# Redesigning a nanobody against B174

The target is the bacterial protein B174: MPVGGKWVKVASADELSNCQVMGVEAMGIPVALYSVDGEVFATADMCSHGKARLSDGYLDELEIECPLHQGTFDIRTGAPVKAPCVVPVQSFPARIENSEVLVFIDE

The starting nanobody, numbered sequentially along its chain: EVQLVESGGGLVQAGGSLRLFCAASGFTIGSYSMAWLRQAPGKRREWVALIWNDGRTFYADSVKDRFTISRDNAKNTVSLQMNSLKPEDTAIYFCARFGYSTPVLWGQGTQVTVSS

Structure prediction before any mutation:
């Protein structure tokens, strides 16, 4: 159970469902949102391996491909999957409430 | 100075257990996301376990249900409990600090050797 943070409304669920991947901002933090089979996920939008936005990348099932060097991360956890990624990207809890996408930011 | 220091590595027989510790100095560990990674000879460094600053934990498939990451804010440490060890777990294990805008901080590593 998260402690010391809050849920931030970042997008409409319909918009995310239509585009499947989008960049948003939560409390000044760039966040990538993903929609897969009715579930939502969130990570930091900046690739840990270089200056590129994951929201500009290619989503394949539960893996987001960085547009800079084609390494991939697991959208559920932020963990690297395919080389050359080694360093994880920050993962955030995400959910849908009242047709809005919320992301949990812990400060 | 800001640093991470790993300890608890060693030689263990397959099926055995070890607990690794990562002590932080120069910063408060509870404000950051932390990870254990490992590097076997001739292989890329790979992540093993993550604990995000929101408390959620994640594990690589190869260690899931065998390894447990935990954080002790009072002692300013992160630990990795490794059970049911296999020779494939032989590696140098590194502790790392992560964040959305913080540079990665690495420890020097601790050797774990699992004999068959």
């Amino acid at each position: 159970m998260p402690v010391g943070g809050k849920w931030v409304k970042v997008a409409s669920a319909d918009e995310l469902s239509n585009c499947q991947v989008m960049g948003v901002e939560a409390m000044g933090i760039p966040v990538a949102l993903y929609s897969v089979d009715g579930e939502v996920f969130a990570t930091a939008d900046m690739c840990s391996h270089g200056k590129a936005r994951l929201s500009d990348g290619y989503l394949d099932e539960l893996e987001i491909e960085c547009p800079l060097h084609q390494g991939t991360f697991d959208i559920r956890t932020g963990a690297p999957v395919k080389a050359p990624c080694v360093v994880p990207v920050q993962s955030f809890p995400a959910r849908i409430e009242n047709s809005e996408v919320l992301v949990f930011i812990d400060e | 100075e800001v640093q991470l220091v790993e300890s608890g590595g060693g030689l263990v027989q397959a099926g055995g257990s070890l607990r690794l510790f990562c002590a932080a100095s120069g910063f408060t560990i509870g404000s950051y996301s932390m990870a254990w990674l490992r590097q076997a000879p001739g292989k890329r460094r790979e992540w093993v376990a993550l604990i995000w600053n929101d408390g959620r934990t994640f594990y690589a498939d190869s260690v899931k249900d065998r390894f447990t990451i935990s954080r002790d804010n009072a002692k300013n440490t992160v630990s990795l409990q490794m059970n049911s060890l296999k020779p494939e777990d032989t590696a140098i294990y590194f502790c790392a600090r992560f964040g959305y805008s913080t540079p990665v901080l690495w420890g020097q590593g601790t050797q774990v050797t699992v004999s068959s």

All structures and effects on binding here are a model's predictions, and none has been measured.

## L50F and R56Y

Making L50F and R56Y together in CDR2 gives a much poorer predicted binder. In the starting design, Leu50 rests against the target's Ala79 and Pro88, while Arg56 hydrogen-bonds to its Ser91 and lies against Pro93. The variant has no reliable docking position. Phenylalanine may crowd its site, or tyrosine may fail to replace arginine's bonds.

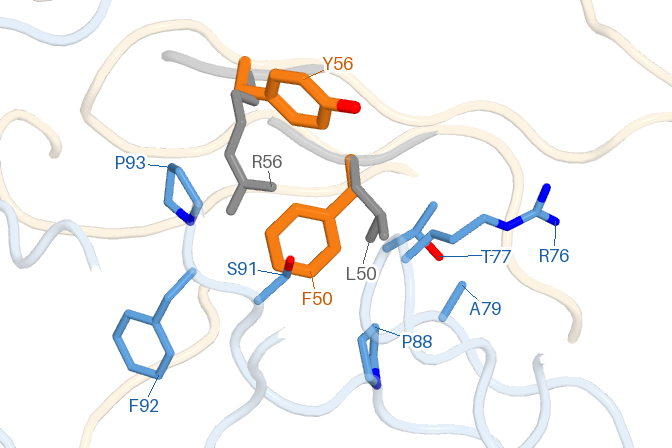
L50F and R56Y laid onto the earlier pose near the target's Ala79, Pro88 and Ser91, with old side chains gray, new ones orange and target residues blue. In every panel, a dashed line is a polar contact in that particular model; the discussion ignores those that don't recur across predictions.

## D54Y

With D54Y alone, also in CDR2, the nanobody is a far poorer predicted binder. Asp54 sits against the target's Pro93. An aromatic ring can stack well on proline, yet the model cannot place this variant with confidence, suggesting that the extra bulk or lost charge is unwelcome.

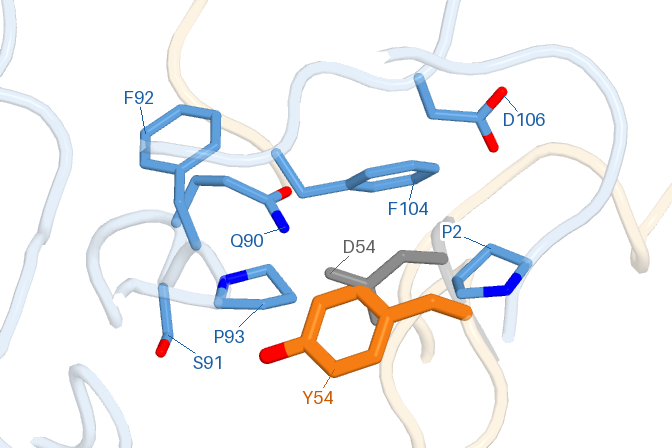
D54Y with the target's Pro2, Pro93 and Asp106.

## N53G and D54N

The CDR2 pair N53G and D54N also yields a much poorer predicted binder, with no dependable pose. Glycine removes the side chain of Asn53, which hydrogen-bonds to the target's Gln90, and Asn54 removes the charge beside the target's Pro93. Either could unsettle the loop.

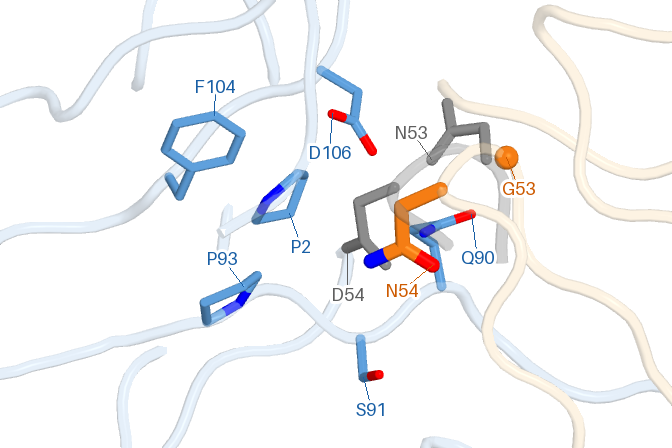
N53G and D54N near the target's Gln90 and Pro93.

## F98P and G99T

In CDR3, F98P with G99T makes a far poorer predicted binder. Phe98 covers the target's Val87 and Pro88, while Gly99 only grazes its Gln90. No convincing complex emerges. Proline offers less hydrophobic surface than phenylalanine, and both substitutions restrict the backbone.

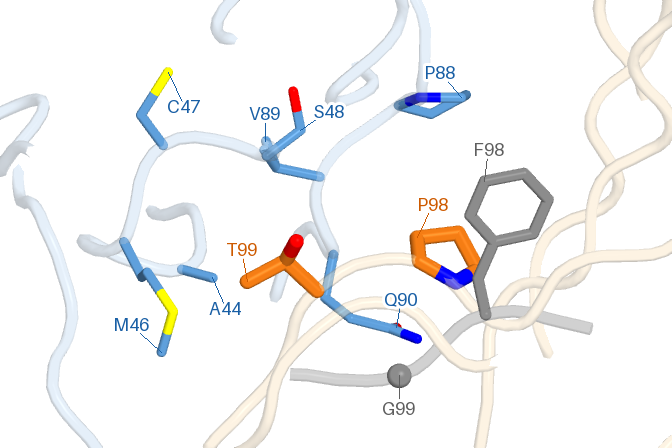
F98P and G99T near the target's Pro88, Val89 and Gln90.

## W52Q

The CDR2 substitution W52Q produces a better predicted binder and becomes the template. Trp52 lies across the target from Pro88 to Ser91 and hydrogen-bonds to the backbone of Thr77. Gln52 keeps that bond and the packing on Ser91, and adds hydrogen bonds to Ser91, including its backbone.

A slim amide, able to both donate and accept hydrogen bonds, seems to suit this exposed backbone. It may also let the surfaces settle closer, since the nanobody's Ala35, Leu37 and Phe98 gain contacts with the target's Pro88, Val86 and Val89, respectively.

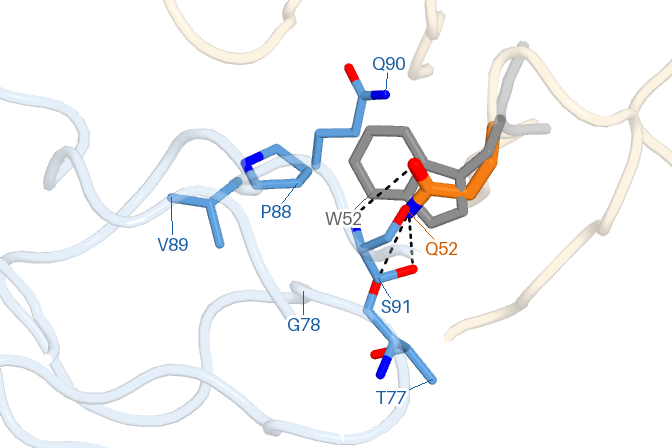
W52Q with the target's Thr77 and Pro88 through Ser91.

## G99P and Y100F

Against the new template, the CDR3 variant carrying G99P and Y100F is a much poorer predicted binder. Gly99 skims the target's Ala44 and Gln90, and Tyr100 leans on its Ile29. The pose becomes uncertain. Phenylalanine could plausibly keep the hydrophobic contact, but it lacks the hydroxyl, and proline may bend the loop away.

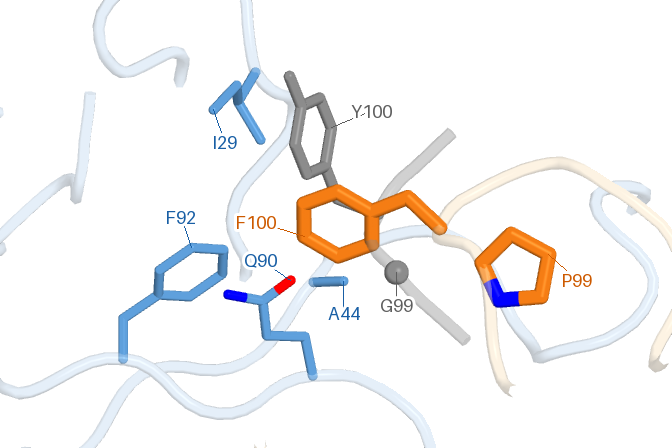
G99P and Y100F near the target's Ile29, Ala44 and Gln90.

## Q52S and G99H

Combining Q52S in CDR2 with G99H in CDR3 gives a far poorer predicted binder that the model cannot dock reliably. Serine is probably too short to bridge the target's Thr77 and Ser91 as Gln52 does. His99 also adds a ring near the target's Gln90, so the cause is unresolved.

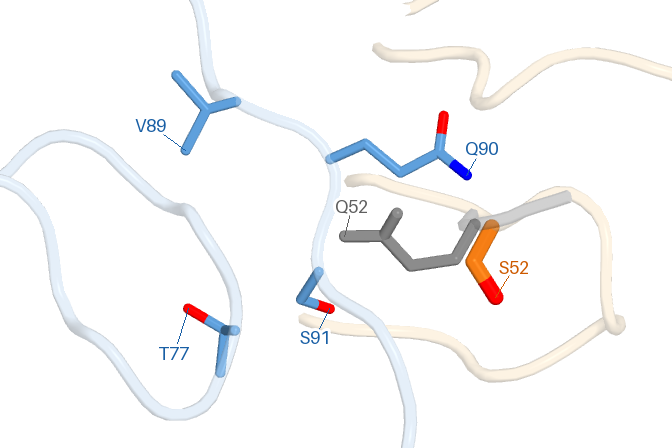
Q52S laid onto the earlier pose, with the target's Thr77 and Ser91.

## T102G

On its own, T102G in CDR3 makes a poorer predicted binder. Neither threonine nor glycine touches the target consistently here. Over in CDR2, however, Gln52 loses its packing on the target's Ser91 and its bond to that residue's backbone. The effect looks indirect, and the contacts do not show how it arises.

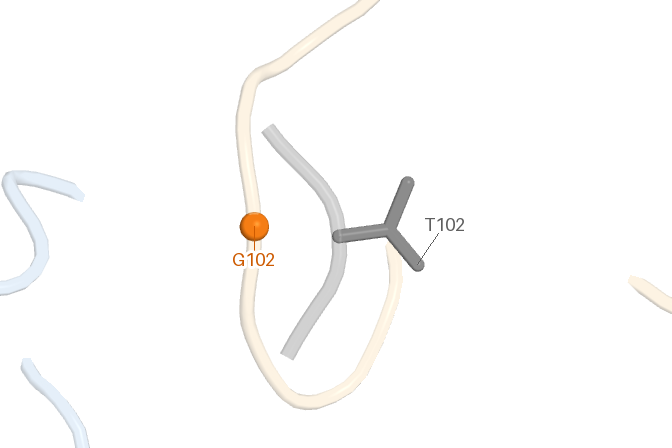
T102G, with no target residue close enough to draw.

## R56S and F98Y

A much poorer predicted binder results from R56S in CDR2 plus F98Y in CDR3, and its position on the target is unclear. Serine lacks the reach that lets Arg56 engage the target's Ser91 and Pro93. Tyrosine brings a hydroxyl to the largely nonpolar patch under Phe98, the target's Val87 through Gln90. Both could contribute.

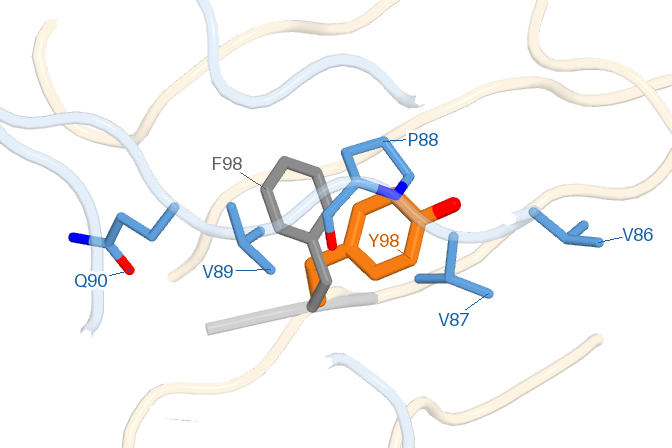
F98Y laid onto the earlier pose, beside the target's Val86 through Gln90.

## D54S and G99R

With D54S in CDR2 and G99R in CDR3, the variant is a poorer predicted binder. Asp54 only brushes the target in this template, whereas Ser54 packs against its Asp106. Arg99 makes little contact with the target's Gln90 or Asp106.

Meanwhile, Gln52 loses its bond to the target's Thr77 backbone and its packing on Ser91, and Phe98 slips off the target's Gln90. The new contact at the edge apparently does not repay these central losses.

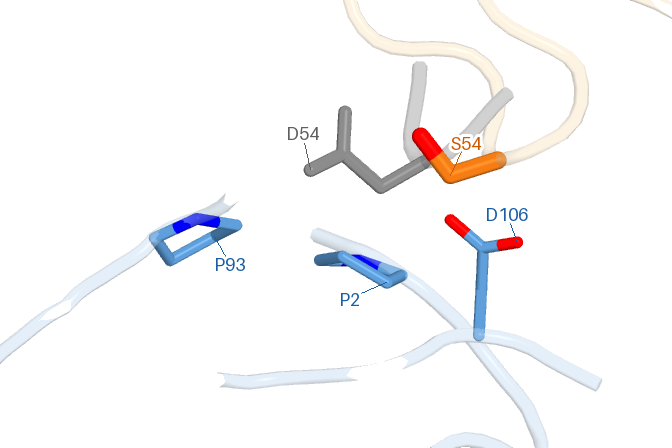
D54S with the target's Pro2, Pro93 and Asp106.

## N53T and R56Y

Pairing N53T with R56Y in CDR2 leaves a far poorer predicted binder with no trustworthy pose. Threonine may not reach the target's Gln90 as Asn53 does, and tyrosine again displaces the arginine bonded to its Ser91. Every replacement of Arg56 so far has fared badly, though always alongside another substitution.

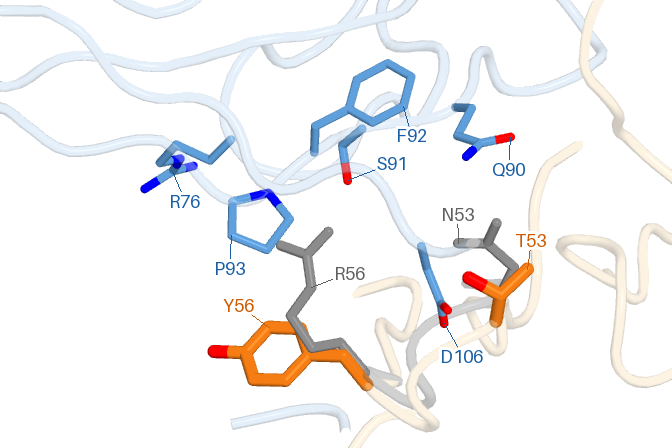
N53T and R56Y laid onto the earlier pose near the target's Gln90, Ser91 and Pro93.

## N53R and D54Y

The CDR2 substitutions N53R and D54Y make a much poorer predicted binder, again without a settled pose. A long, charged arginine replaces the compact amide bonded to the target's Gln90. Tyr54 was already harmful alone in the starting design, so this says little about Arg53 itself.

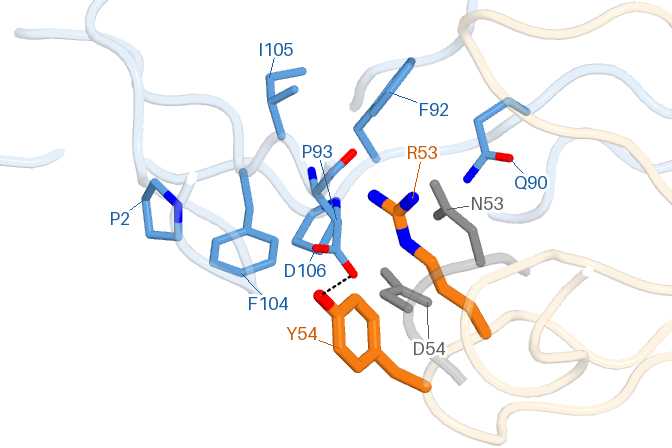
N53R and D54Y near the target's Gln90, Pro93 and Asp106.

## F98I and T102G

Together, F98I and T102G in CDR3 give a far better predicted binder, and both pass into the template. Ile98 keeps the packing on the target's Val87, Pro88 and Val89 but lets go of Gln90. Gly102 still makes no lasting contact. Elsewhere, the framework residues Leu37 and Trp47 reach the target's Val87 and Pro88, respectively, and Gln52 gains a hydrogen bond to its Val89 backbone.

Because T102G alone hurt the same template, F98I is what turns the result around, although it is untested without Gly102. A compact, branched side chain probably nests on this hydrophobic ridge better than a ring, letting its neighbors close in.

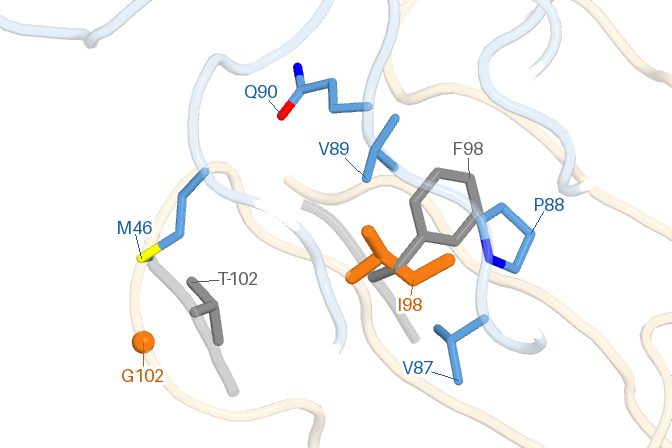
F98I and T102G with the target's Met46 and Val87 through Gln90.

## G99T and P103D

Adding G99T and P103D to CDR3 yields a better predicted binder, which takes over as the template. Thr99 grazes the target's Gln90 just as glycine does, and position 103 has no stable contact before or after. The contacts do not explain the gain, though loop shape may matter. Since Thr99 is tolerated here, Pro98 is the likelier culprit in the earlier F98P and G99T variant.

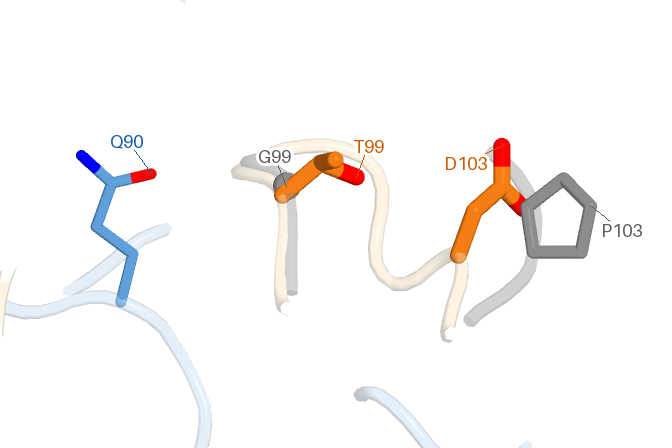
G99T and P103D with the target's Gln90.

## Q52H and D54M

In CDR2, Q52H with D54M produces a far poorer predicted binder that cannot be placed reliably. Gln52 now links the backbones of the target's Thr77, Val89 and Ser91, a geometry that a rigid histidine ring may not match. Methionine also removes the charge next to the target's Pro93, so neither substitution can be singled out.

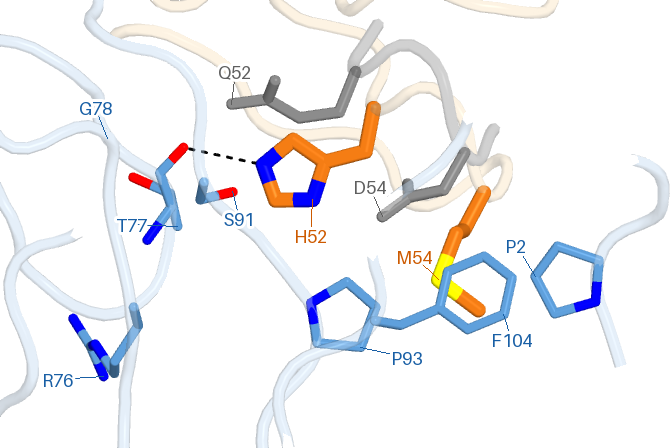
Q52H and D54M near the target's Thr77, Ser91 and Pro93.

## D54Y on the updated template

Tried alone on this template, D54Y gives a much poorer predicted binder. Tyr54 packs on the target's Pro93 as aspartate does, and Tyr100 even gains a hydrogen bond to the target's Asp106 backbone. But Gln52 loses its bonds to the target's Val89 and Ser91 backbones, along with its packing on Gln90. The ring seems to be accommodated by shifting CDR2 at its neighbor's expense.

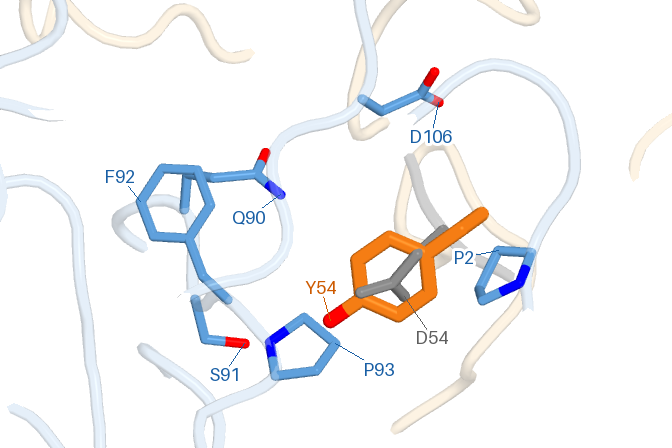
D54Y with the target's Gln90, Ser91, Pro93 and Asp106.

## S33R and R56K

The variant with S33R in CDR1 and R56K in CDR2 is a far poorer predicted binder, and its docking is uncertain. Ser33 lies just within reach of the target's Gln90, where arginine may be too large. Lysine keeps the charge of Arg56 but lacks the flat guanidinium group suited to bonding with the target's Ser91.

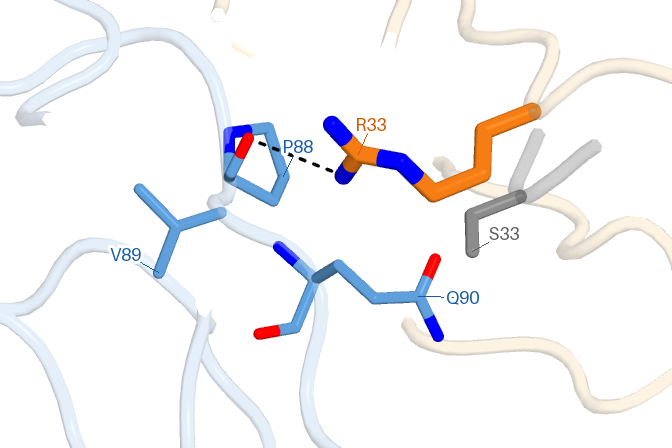
S33R near the target's Pro88, Val89 and Gln90.

## S33P and S101K

S33P in CDR1 and S101K in CDR3 give an about equally good predicted binder, so the template stays. Pro33 packs against the target's Gln90 more fully than serine does, while Lys101, like Ser101, hardly meets the target's Met46. Both seem tolerated, unless their effects cancel.

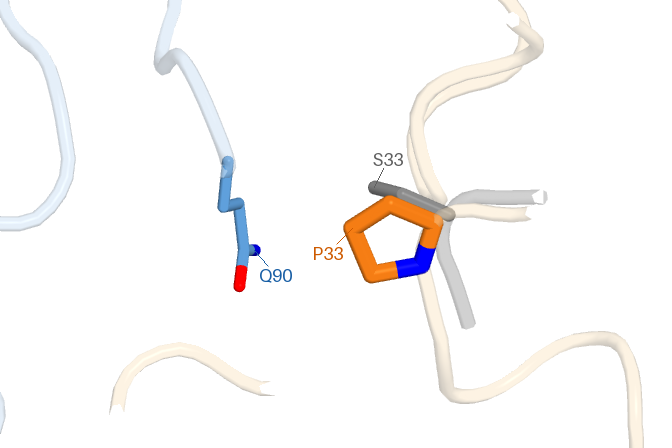
S33P beside the target's Gln90.

## F58H and G102L

Introducing F58H in CDR2 and G102L in CDR3 makes a much poorer predicted binder. His58 keeps phenylalanine's contact with the target's Thr77. Where Gly102 only skims the surface, Leu102 presses on the target's Met46, Ser48, Gly50 and Lys51. Yet Gln52 loses its bonds to the target's Thr77 and Val89 backbones and its packing on Gln90. Leucine may prop the nanobody away, or the more polar His58 may disturb CDR2.

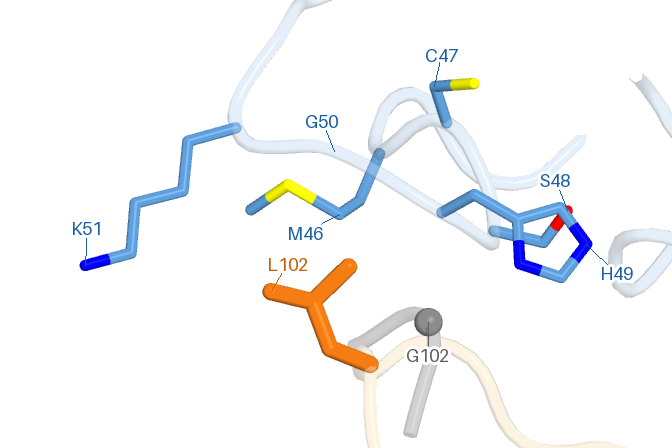
G102L against the target's Met46 through Lys51.

## The resulting design

The best design carries W52Q, F98I, G99T, T102G and P103D. It is a far better predicted binder than the starting nanobody, and its interface is modelled with confidence.

Its sequence is: EVQLVESGGGLVQAGGSLRLFCAASGFTIGSYSMAWLRQAPGKRREWVALIQNDGRTFYADSVKDRFTISRDNAKNTVSLQMNSLKPEDTAIYFCARITYSGDVLWGQGTQVTVSS

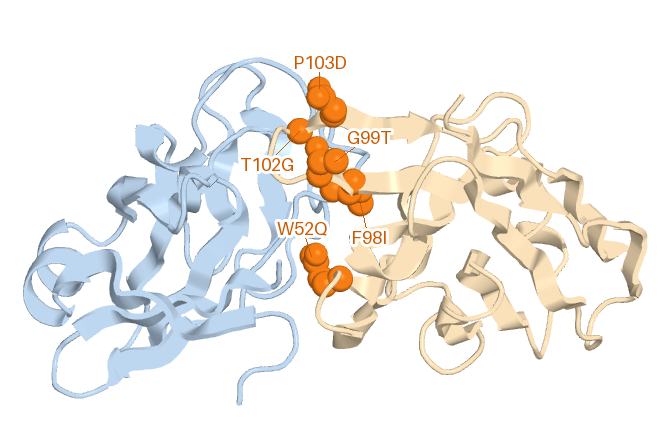
The whole final complex, with the target pale blue, the nanobody pale orange and side chains that differ from the start as orange spheres.

## What B174 wants from a binder

The predictions favor hydrophobic cover for the target's Val86 through Val89. A compact aliphatic residue such as isoleucine suits nanobody position 98, supported by Ala35, Leu37, Arg45, Trp47, Leu50, Val104 and Trp106. Around this core, Trp47 also covers the target's Ala79 and Pro80, Phe58 meets its Thr77, and Tyr100 rests on its Ile29, Gln90 and Phe92.

Next to that patch, they favor precise hydrogen bonding. Glutamine at position 52 ties together the target's Thr77, Val89 and Ser91 backbones, and every poorer variant with a readable pose loses part of this network. Asn53, facing the target's Gln90, and Arg56, facing its Ser91, look worth keeping, although neither is changed in isolation. In CDR3, Thr99 and Asp103 are favored as a pair, and Gly102 only in the company of Ile98.

The clearest thing to avoid is tyrosine at position 54, where no replacement improves on aspartate. Proline at 98 or 99 and bulk at 33 or 102 are also suspect, on weaker evidence from paired substitutions. Overall, the predictions favor a close central fit over extra contacts at the rim.